# An antibody Fv against a Megamimivirinae GTP-binding protein

A phenylalanine stood out from a helix of our target, a GTP-binding protein from Megamimivirinae, with three light-chain side chains gathered around its ring. Every structure here was predicted, and every effect on binding was judged by computation rather than measured.

The target sequence: MSHNIASTIRNYYPKLFVKETIQNDFKLPPEKYDGHIEYKRTLINCDNIKIEQYATQMKWRIFQRKKLRATYFIGVDDDGSIYGLDNNELFESFKCFIEIANKINASIIGVNVIQINNKIIIKTGVMKKKMENEYIDFEDNNNY

The starting Fv: VH: EVTLKESGPALVKPTQTLTLTCTFSGFSANDEQVGVGWIRQPPGKALEWLANIWWDGKKAYNPSLKNRLTISKDTSKNQVVLTMTNMDPVDTATYYCARIFVGTIEVWGQGTMVTVSS VL: DIQMTQSPSSLSASVGDRVTITCLASEDIKNSLAWYQQKPGKAPKLLIYAASLLQSGVPSRFSGSGSGTDYTLTISSLQPEDFATYYCQQNYNDAYTFGGGTKVEIK

The two are predicted to dock like this:
């Protein structure tokens, strides 16, 4: 199951991810200029140039705190408004997100698909991989 | 640019063990959601999946061939190795290795023909 | 084991024709389906993944559709370079399986 994550996202994203339903006029706070949290409206049509640019940005977000972790909300505009993703945007955005993380040798530490007022967004986390000769102090996926 | 190339013997005798090496470049076998897989195709016949090895070291095998297959990787050499025991003439095929990304077989090697005969 | 039944096994068509190839899964595969093109003597090439998503660099005349157990590859206007064998493949579970292939030939 976990090794075929494309099938997991397509087959089981309402089943495998915690699906939270929020009915009210929910809005996230505006994205802070600094800090470990990044909003993306989408991550589609990612060519190599965009992947390099986003990888630089991801690295900067990871180094904003000592845990070396960043949190991404995909399907959210910079002002915190919920844009929402259709199924194709969801899959393409997550695929691009993985490519960005791999560019900087980062690990993906969780994926939540969240439904808000009939819109769907992704909450996901990345962290810096340790060098091979280092011990890693692991935390659960729920701490990203 | 992602590339993969298969190497191994062109001729194997029945009952012998086949060892195939996939050498690749343009990615690491430890990249998130990456796998390397093996697929074969007998002459004039359909594609048949054999085995995958994933970025986290987990493996999957074709259930009908599971007892004959072993897959391993050496990330430092950019290599994945497939071993298939007790070869038979029906195993004559072109053998491909391929990069799998987010579950999809995206980039294929050129393939290597393996003939099993006395 | 998820069995993939592909039809037709072969078809003849002219340049400019609309071509439709069908793939039936033995159980619901939740759009976890890819389509490949293979020309004689060459490795397969990915066309469509996740049932309907076009791989980068693939012409827009190729499209995929379907859900559940029933999937279709469509070539809207067949070109000379499209004469090849086409395979569907499921990645719903860890035991990947291919369809038997569809050979598209010049009429």
């Amino acid at each position: 199951m976990s090794h075929n994550i494309a099938s997991t996202i397509r087959n089981y994203y309402p089943k495998l991810f915690v699906k939270e339903t929020i009915q009210n006029d929910f809005k996230l706070p505006p994205e802070k200029y600094d800090g470990h949290i990044e909003y993306k409206r989408t991550l589609i049509n990612c060519d190599n140039i965009k992947i390099e640019q986003y990888a630089t940005q991801m690295k900067w977000r990871i180094f904003q705190r000592k845990k070396l972790r960043a949190t991404y909300f995909i399907g959210v505009d910079d002002d915190g408004s919920i844009y929402g993703l259709d199924n194709n945007e969801l899959f393409e955005s997550f695929k691009c997100f993985i490519e960005i993380a791999n560019k900087i040798n980062a690990s993906i530490i969780g994926v939540n698909v969240i439904q808000i007022n009939n819109k769907i967004i992704i909450k996901t986390g990345v962290m810096k991989k340790k060098m091979e000769n280092e011990y890693i102090d692991f935390e659960d996926n729920n701490n990203y | 640019e992602v590339t993969l190339k298969e190497s191994g013997p062109a001729l194997v005798k029945p009952t012998q063990t086949l060892t195939l090496t996939c050498t690749f470049s343009g990615f690491s076998a430890n990249d998130e959601q990456v796998g390397v897989g093996w697929i074969r195709q007998p002459p004039g016949k359909a594609l048949e999946w054999l085995a995958n090895i994933w970025w986290d070291g987990k493996k999957a095998y074709n259930p009908s061939l599971k007892n004959r297959l072993t897959i391993s990787k050496d990330t430092s050499k950019n290599q994945v190795v497939l071993t298939m025991t007790n070869m038979d003439p029906v195993d004559t095929a072109t053998y491909y290795c391929a990069r799998i990304f987010v579950g999809t077989i995206e980039v294929w090697g050129q393939g290597t023909m393996v003939t099993v005969s006395s | 084991d998820i069995q993939m039944t592909q039809s037709p096994s072969s078809l003849s068509a002219s340049v400019g024709d609309r071509v439709t190839i069908t793939c039936l899964a033995s159980e619901d595969i939740k759009n976890s389906l890819a389509w490949y093109q293979q020309k004689p003597g060459k490795a397969p090439k990915l066309l469509i993944y996740a049932a309907s998503l076009l791989q980068s660099g693939v012409p827009s005349r190729f499209s995929g559709s379907g859900s559940g157990t029933d999937y279709t590859l469509t070539i809207s206007s067949l070109q000379p370079e499209d004469f090849a064998t086409y395979y569907c493949q499921q990645n719903y579970n860890d035991a990947y399986t291919f369809g038997g292939g569809t050979k598209v030939e010049i009429k």

Numbering runs sequentially along each chain, without an antibody scheme, and residues with no chain label are the target's. Each step was compared with the reference, the best design up to that point.

## The heavy-chain loops and their light-chain neighbours

We began with heavy-chain W55K, at a CDR-H2 tryptophan that had no consistent target contact. The variant was expected to be a far weaker binder. It could not be placed reliably on the target, a loss the starting contacts did not explain.

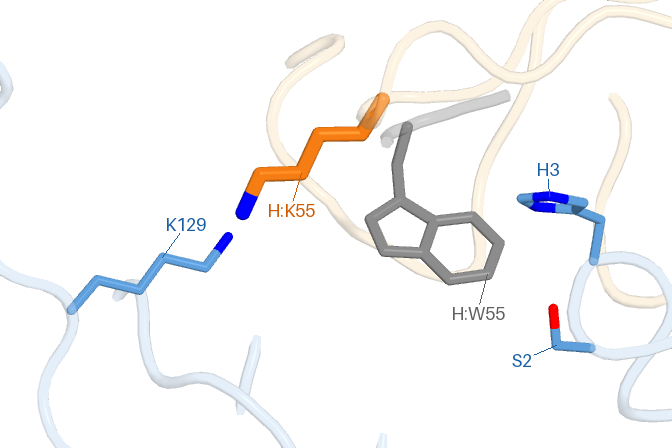
Heavy-chain W55K laid onto the reference pose, with the old side chain gray, the new one orange, and target Ser2, His3 and Lys129 blue. The close-ups each come from a single predicted structure, whose polar contacts are dashed; some don't hold up in repeat predictions, and the text doesn't count them.

Step two paired heavy-chain F101L with light-chain N31P. The CDR-H3 phenylalanine had lain across Lys95, Ile98 and Glu99, while the CDR-L1 asparagine grazed Asn11. Again we got a much weaker predicted binder, with no dependable pose. Lost ring packing or a proline-constrained loop could have been responsible.

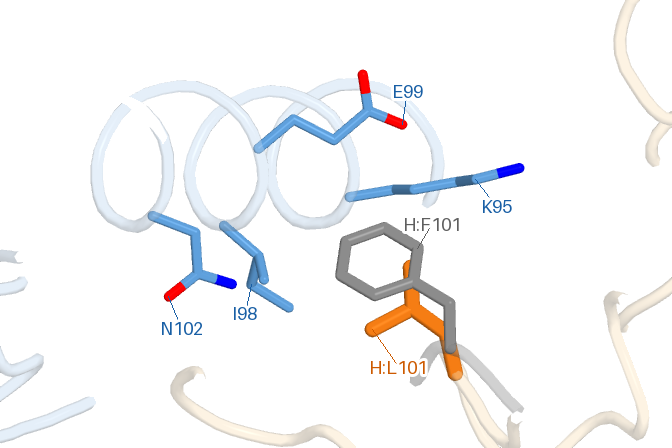
Heavy-chain F101L beside target Lys95, Ile98, Glu99 and Asn102.

Heavy-chain D31I replaced a CDR-H1 aspartate that rested against Asn102. This substitution alone was expected to make a far weaker binder. Its placement was uncertain, but a branched hydrocarbon plausibly suited that polar neighbour poorly.

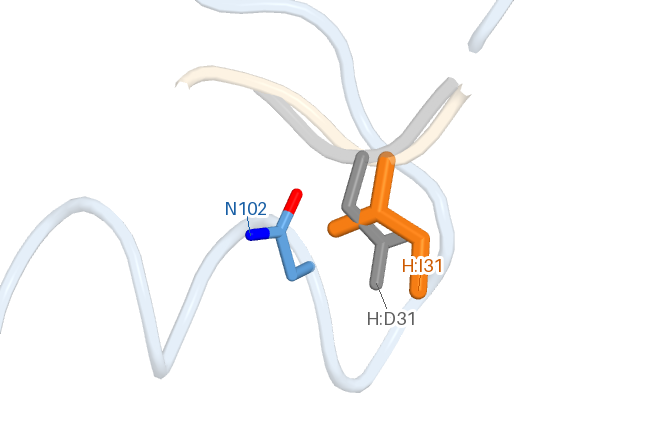
Heavy-chain D31I beside target Asn102.

Next came heavy-chain F101H and V102W, changing the ring on Lys95, Ile98 and Glu99 and a valine that brushed Ile5, Lys95 and Ile98. The prediction was a much weaker binder, without a settled pose. Histidine's polarity or tryptophan's bulk may have spoiled the fit.

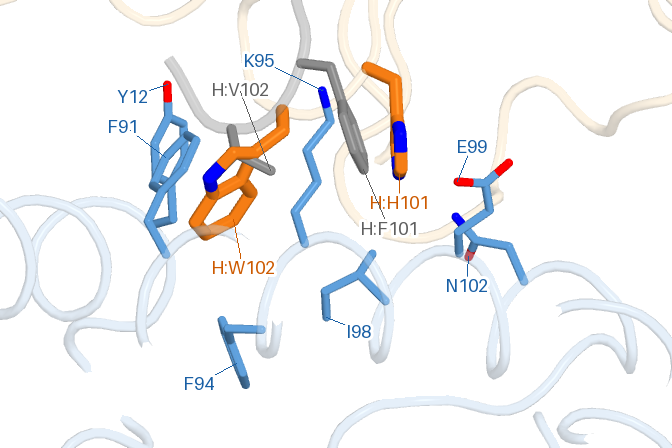
Heavy-chain F101H and V102W among target Tyr12, Phe91, Phe94, Lys95, Ile98 and Glu99.

Step five combined heavy-chain F101R, at that same ring, with light-chain K30S, whose lysine had leaned on Asn11. This pair was expected to bind far more weakly, and no trustworthy contacts emerged. A positive charge near Lys95 was one possible cause.

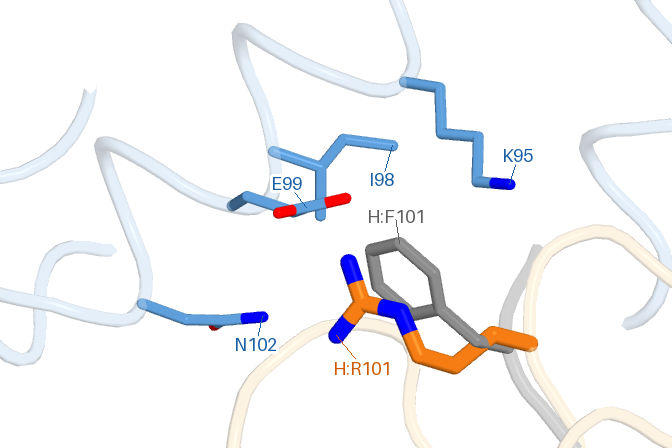
Heavy-chain F101R laid onto the reference pose, near target Lys95, Ile98 and Glu99.

Then we had heavy-chain E32V with light-chain Y49F. The CDR-H1 glutamate had made a backbone hydrogen bond to Asn102 and touched Ser107, and the framework tyrosine had met Phe91. A weaker binder was expected, its position unresolved. Both substitutions removed polar groups, and either might have mattered.

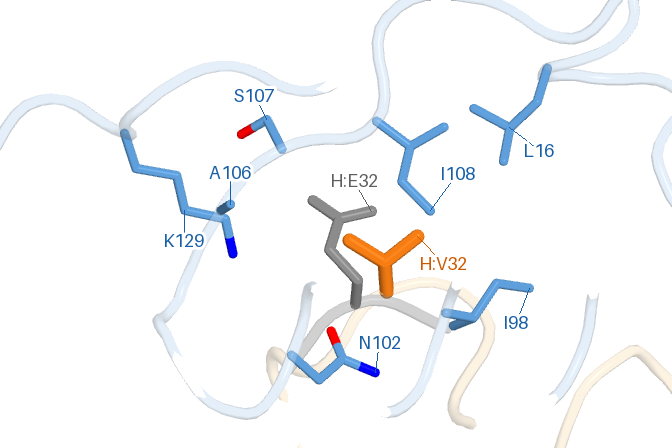
Heavy-chain E32V near target Asn102, Ser107 and Ile108.

Step seven took heavy-chain F101L by itself, removing the ring from Lys95, Ile98 and Glu99. It gave a weaker predicted binder with no reliable placement. Hydrophobicity alone apparently could not replace a broad, flat ring. The larger drop in step two suggested that light-chain N31P had carried its own cost.

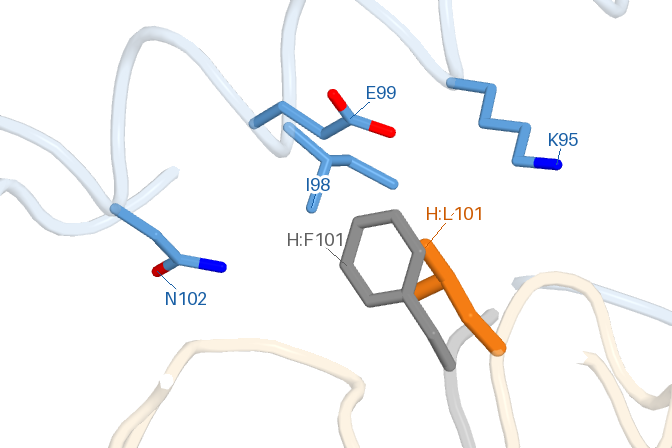
Heavy-chain F101L with target Lys95, Ile98, Glu99 and Asn102.

Heavy-chain E32R reversed the charge beside Asn102 and Ser107. It too was expected to be a weaker binder, leaving the starting design as the reference. The pose was unclear, but since arginine could offer the same backbone bond, the glutamate side chain itself probably mattered.

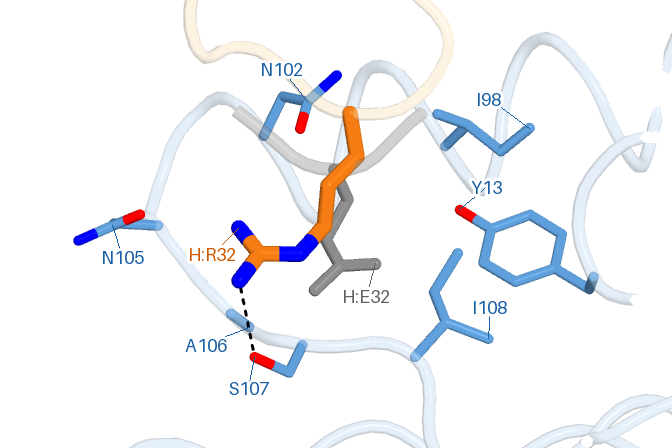
Heavy-chain E32R near target Tyr13, Asn102, Ser107 and Ile108.

## Around target Asn11 and Tyr12

Light-chain S32I changed a CDR-L1 serine that only skimmed Asn11. The result was expected to be a far stronger binder and became the reference. Isoleucine packed against Asn11 and Tyr12, and the Fv shifted. Heavy-chain Trp55 now met Lys15, heavy-chain Asp56 formed a salt bridge to that lysine, and heavy-chain Val102 pressed on Lys95. Added nonpolar surface against Tyr12 probably encouraged this new seating.

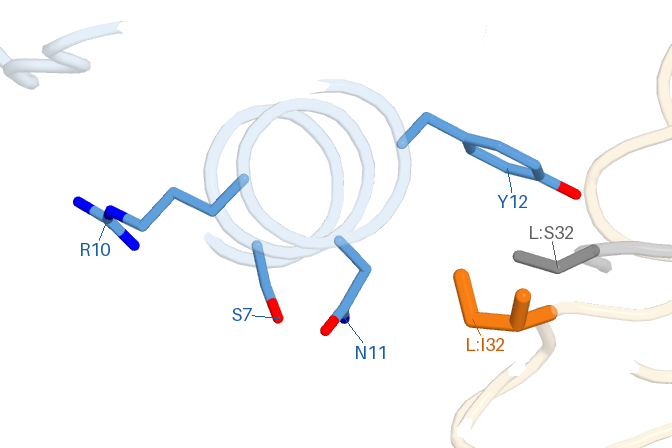
Light-chain S32I beside target Ser7, Arg10, Asn11 and Tyr12.

Step ten joined heavy-chain G103K, at a CDR-H3 glycine scarcely reaching Tyr12, to light-chain I32P, at the isoleucine now lying on Asn11 and Tyr12. A stronger binder was predicted, and both substitutions were carried forward.

The proline held no steady contact, but the lysine lay against Tyr12. As the pose moved again, heavy-chain Glu32 gained a hydrogen bond to Tyr13, and heavy-chain Gln33 packed against Tyr12 and bonded to its backbone. The Lys15 contacts disappeared, as did one between heavy-chain Val102 and Tyr13. Lysine's long hydrocarbon stem may have taken over the job of covering Tyr12, though neither substitution was tested alone.

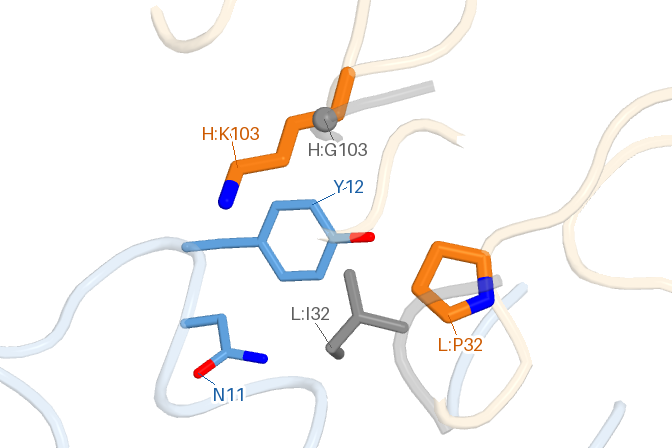
Heavy-chain G103K and light-chain I32P beside target Asn11 and Tyr12.

## Between target Tyr13 and Asn102

Heavy-chain E32M and F101Q came next. The glutamate had bonded to Tyr13 and Asn102 and touched Ser107 and Ile108, while the phenylalanine still covered Lys95, Ile98 and Glu99. The expectation was a far weaker binder. Methionine kept all but the Tyr13 bond, whereas glutamine hardly reached the helix. The shifted Fv regained the Lys15 salt bridge but lost the hold of heavy-chain Gln33 on Tyr12 and of heavy-chain Asn30 on Lys129. Lost hydrogen bonds and ring packing probably outweighed the gains.

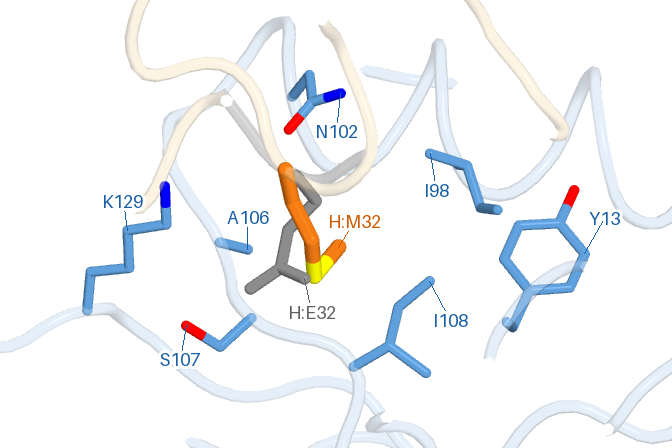
Heavy-chain E32M among target Tyr13, Asn102, Ser107 and Ile108.

In step twelve, heavy-chain E32K and Q33K replaced that same glutamate and the glutamine that had bonded to the Tyr12 backbone while touching Tyr12, Tyr13 and Ile98. Predicted binding was much weaker. In a shifted pose, heavy-chain Lys32 kept only the backbone bond to Asn102, and heavy-chain Lys33 only the packing on Tyr13 and Ile98. Adjacent positive charges seemed a poor replacement for specific hydrogen bonds.

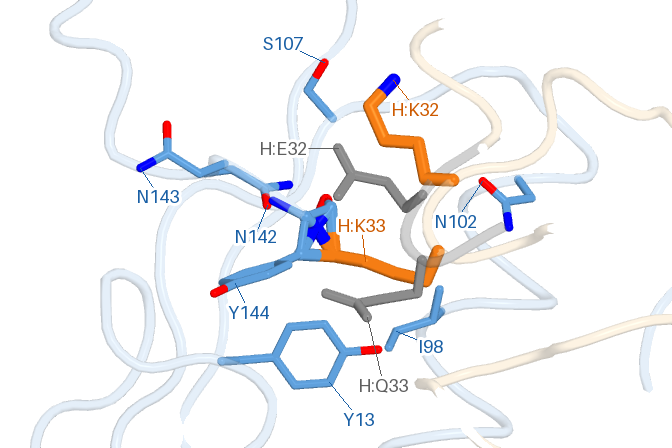
Heavy-chain E32K and Q33K near target Tyr13, Ile98, Asn102 and Ser107.

## The patch from target Tyr12 to Phe91, and its rim

Step thirteen brought heavy-chain V102L and light-chain A50M. The valine had rested on Tyr12, and the CDR-L2 alanine on Phe91. This variant was expected to be a stronger binder and took over as the reference. Leucine made a backbone hydrogen bond to Tyr12 and nestled among Tyr12, Phe91, Phe94, Lys95 and Ile98, while methionine stayed on Phe91. Leucine's extra reach plausibly filled a hydrophobic space between the helices, although methionine may have contributed too.

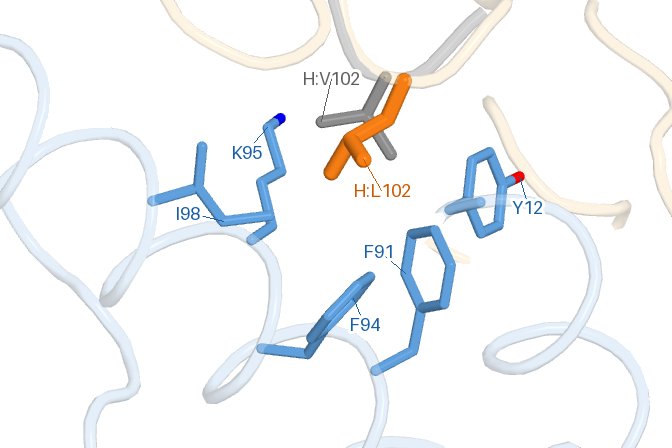
Heavy-chain V102L among target Tyr12, Phe91, Phe94, Lys95 and Ile98.

Heavy-chain E32W and L102W then replaced the glutamate bonded to Tyr13 and the leucine in that space. A far weaker binder was expected. Heavy-chain Trp32 reached Leu16, Ile98 and Ile108 but made no bond to Tyr13. Heavy-chain Trp102 packed widely and bonded to Tyr13, but it left Tyr12, as did heavy-chain Gln33. Glu99 gained a salt bridge from heavy-chain Arg99, along with a nearby like charge from heavy-chain Glu106. Extra bulk apparently could not repay the disruption.

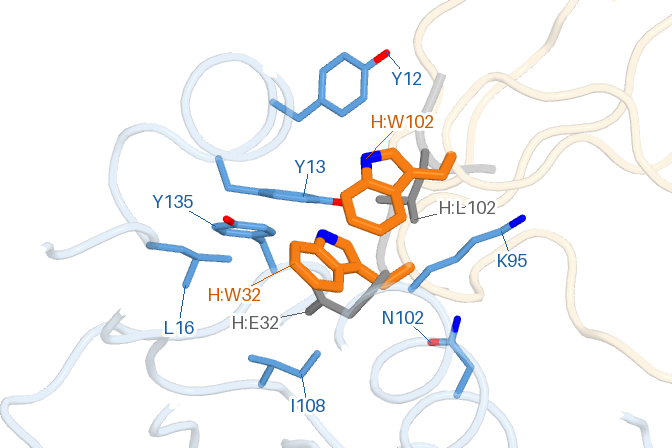
Heavy-chain E32W and L102W near target Tyr12, Tyr13, Leu16, Lys95 and Ile108.

With heavy-chain Q33D and F101D, aspartates replaced the glutamine on Tyr12, Tyr13 and Ile98 and the ring on Lys95, Ile98 and Glu99. The design was predicted to bind far more weakly and could not be positioned with confidence. Short acids probably sat badly beside nonpolar Ile98 and acidic Glu99.

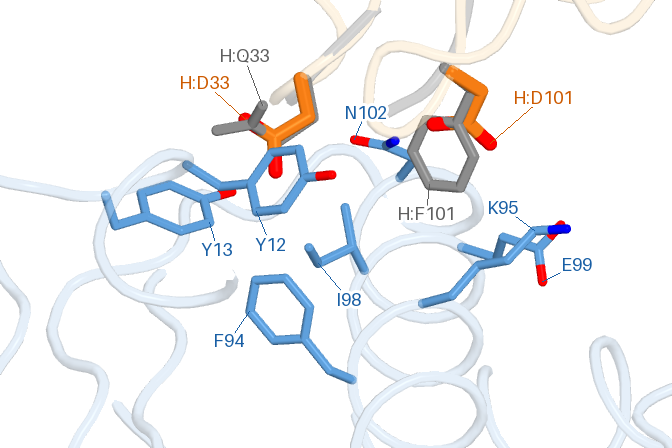
Heavy-chain Q33D and F101D laid onto the reference pose, near target Tyr12, Tyr13, Lys95, Ile98 and Glu99.

Heavy-chain E32W and Q33F put rings in place of the hydrogen-bonding partners of Tyr13 and the Tyr12 backbone. This was expected to be a much weaker binder. Tryptophan kept the Asn102 backbone bond and touched Ser107 and Ile108, while phenylalanine met Tyr13, Leu16, Phe94 and Ile98. Both bonds to the tyrosines were gone, suggesting that packing could not stand in for them.

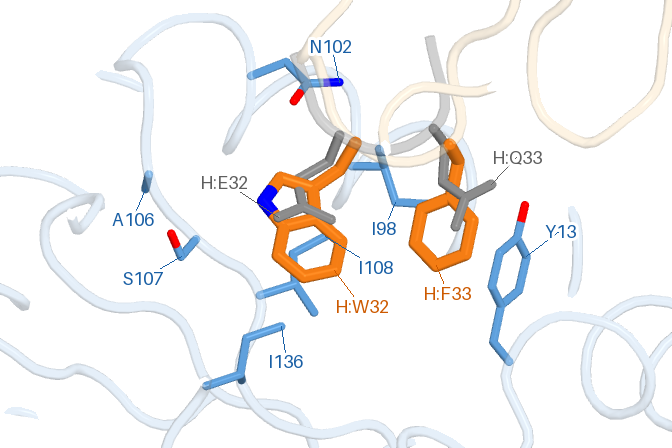
Heavy-chain E32W and Q33F near target Tyr13, Ile98, Asn102, Ser107 and Ile108.

## The whole interface

The best design came from step thirteen and was expected to be a far stronger binder than the start. It carried heavy-chain V102L and G103K with light-chain S32P and A50M, and its interface was confidently predicted.

Its sequence: VH: EVTLKESGPALVKPTQTLTLTCTFSGFSANDEQVGVGWIRQPPGKALEWLANIWWDGKKAYNPSLKNRLTISKDTSKNQVVLTMTNMDPVDTATYYCARIFLKTIEVWGQGTMVTVSS VL: DIQMTQSPSSLSASVGDRVTITCLASEDIKNPLAWYQQKPGKAPKLLIYMASLLQSGVPSRFSGSGSGTDYTLTISSLQPEDFATYYCQQNYNDAYTFGGGTKVEIK

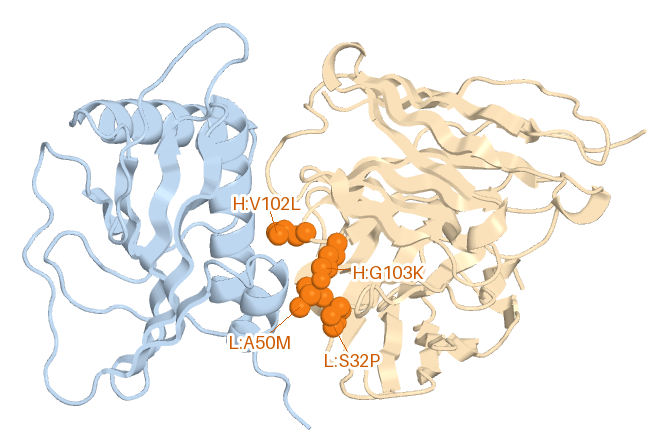
The final complex, with the target pale blue, the binder pale orange, and side chains that differ from the start as orange spheres.

So what did this target want? The predictions favored cover for Tyr12 and the neighbouring hydrophobic patch, with a mid-sized leucine at heavy-chain 102 and a long-stemmed lysine at heavy-chain 103, though each arrived with a light-chain partner. They favored phenylalanine at heavy-chain 101, across Lys95, Ile98 and Glu99. At the rim they preferred hydrogen bonders, glutamate at heavy-chain 32 and glutamine at heavy-chain 33. Light-chain Tyr49, Met50 and Leu53 surrounded Phe91, and heavy-chain Glu106, never varied, paired with Lys95.

The predictions argued against replacing heavy-chain Asp31 with isoleucine or heavy-chain Trp55 with lysine. They also disfavored every variant that gave up heavy-chain Phe101, put tryptophan at heavy-chain 102, or traded the rim's hydrogen bonds for positive charge or nonpolar bulk.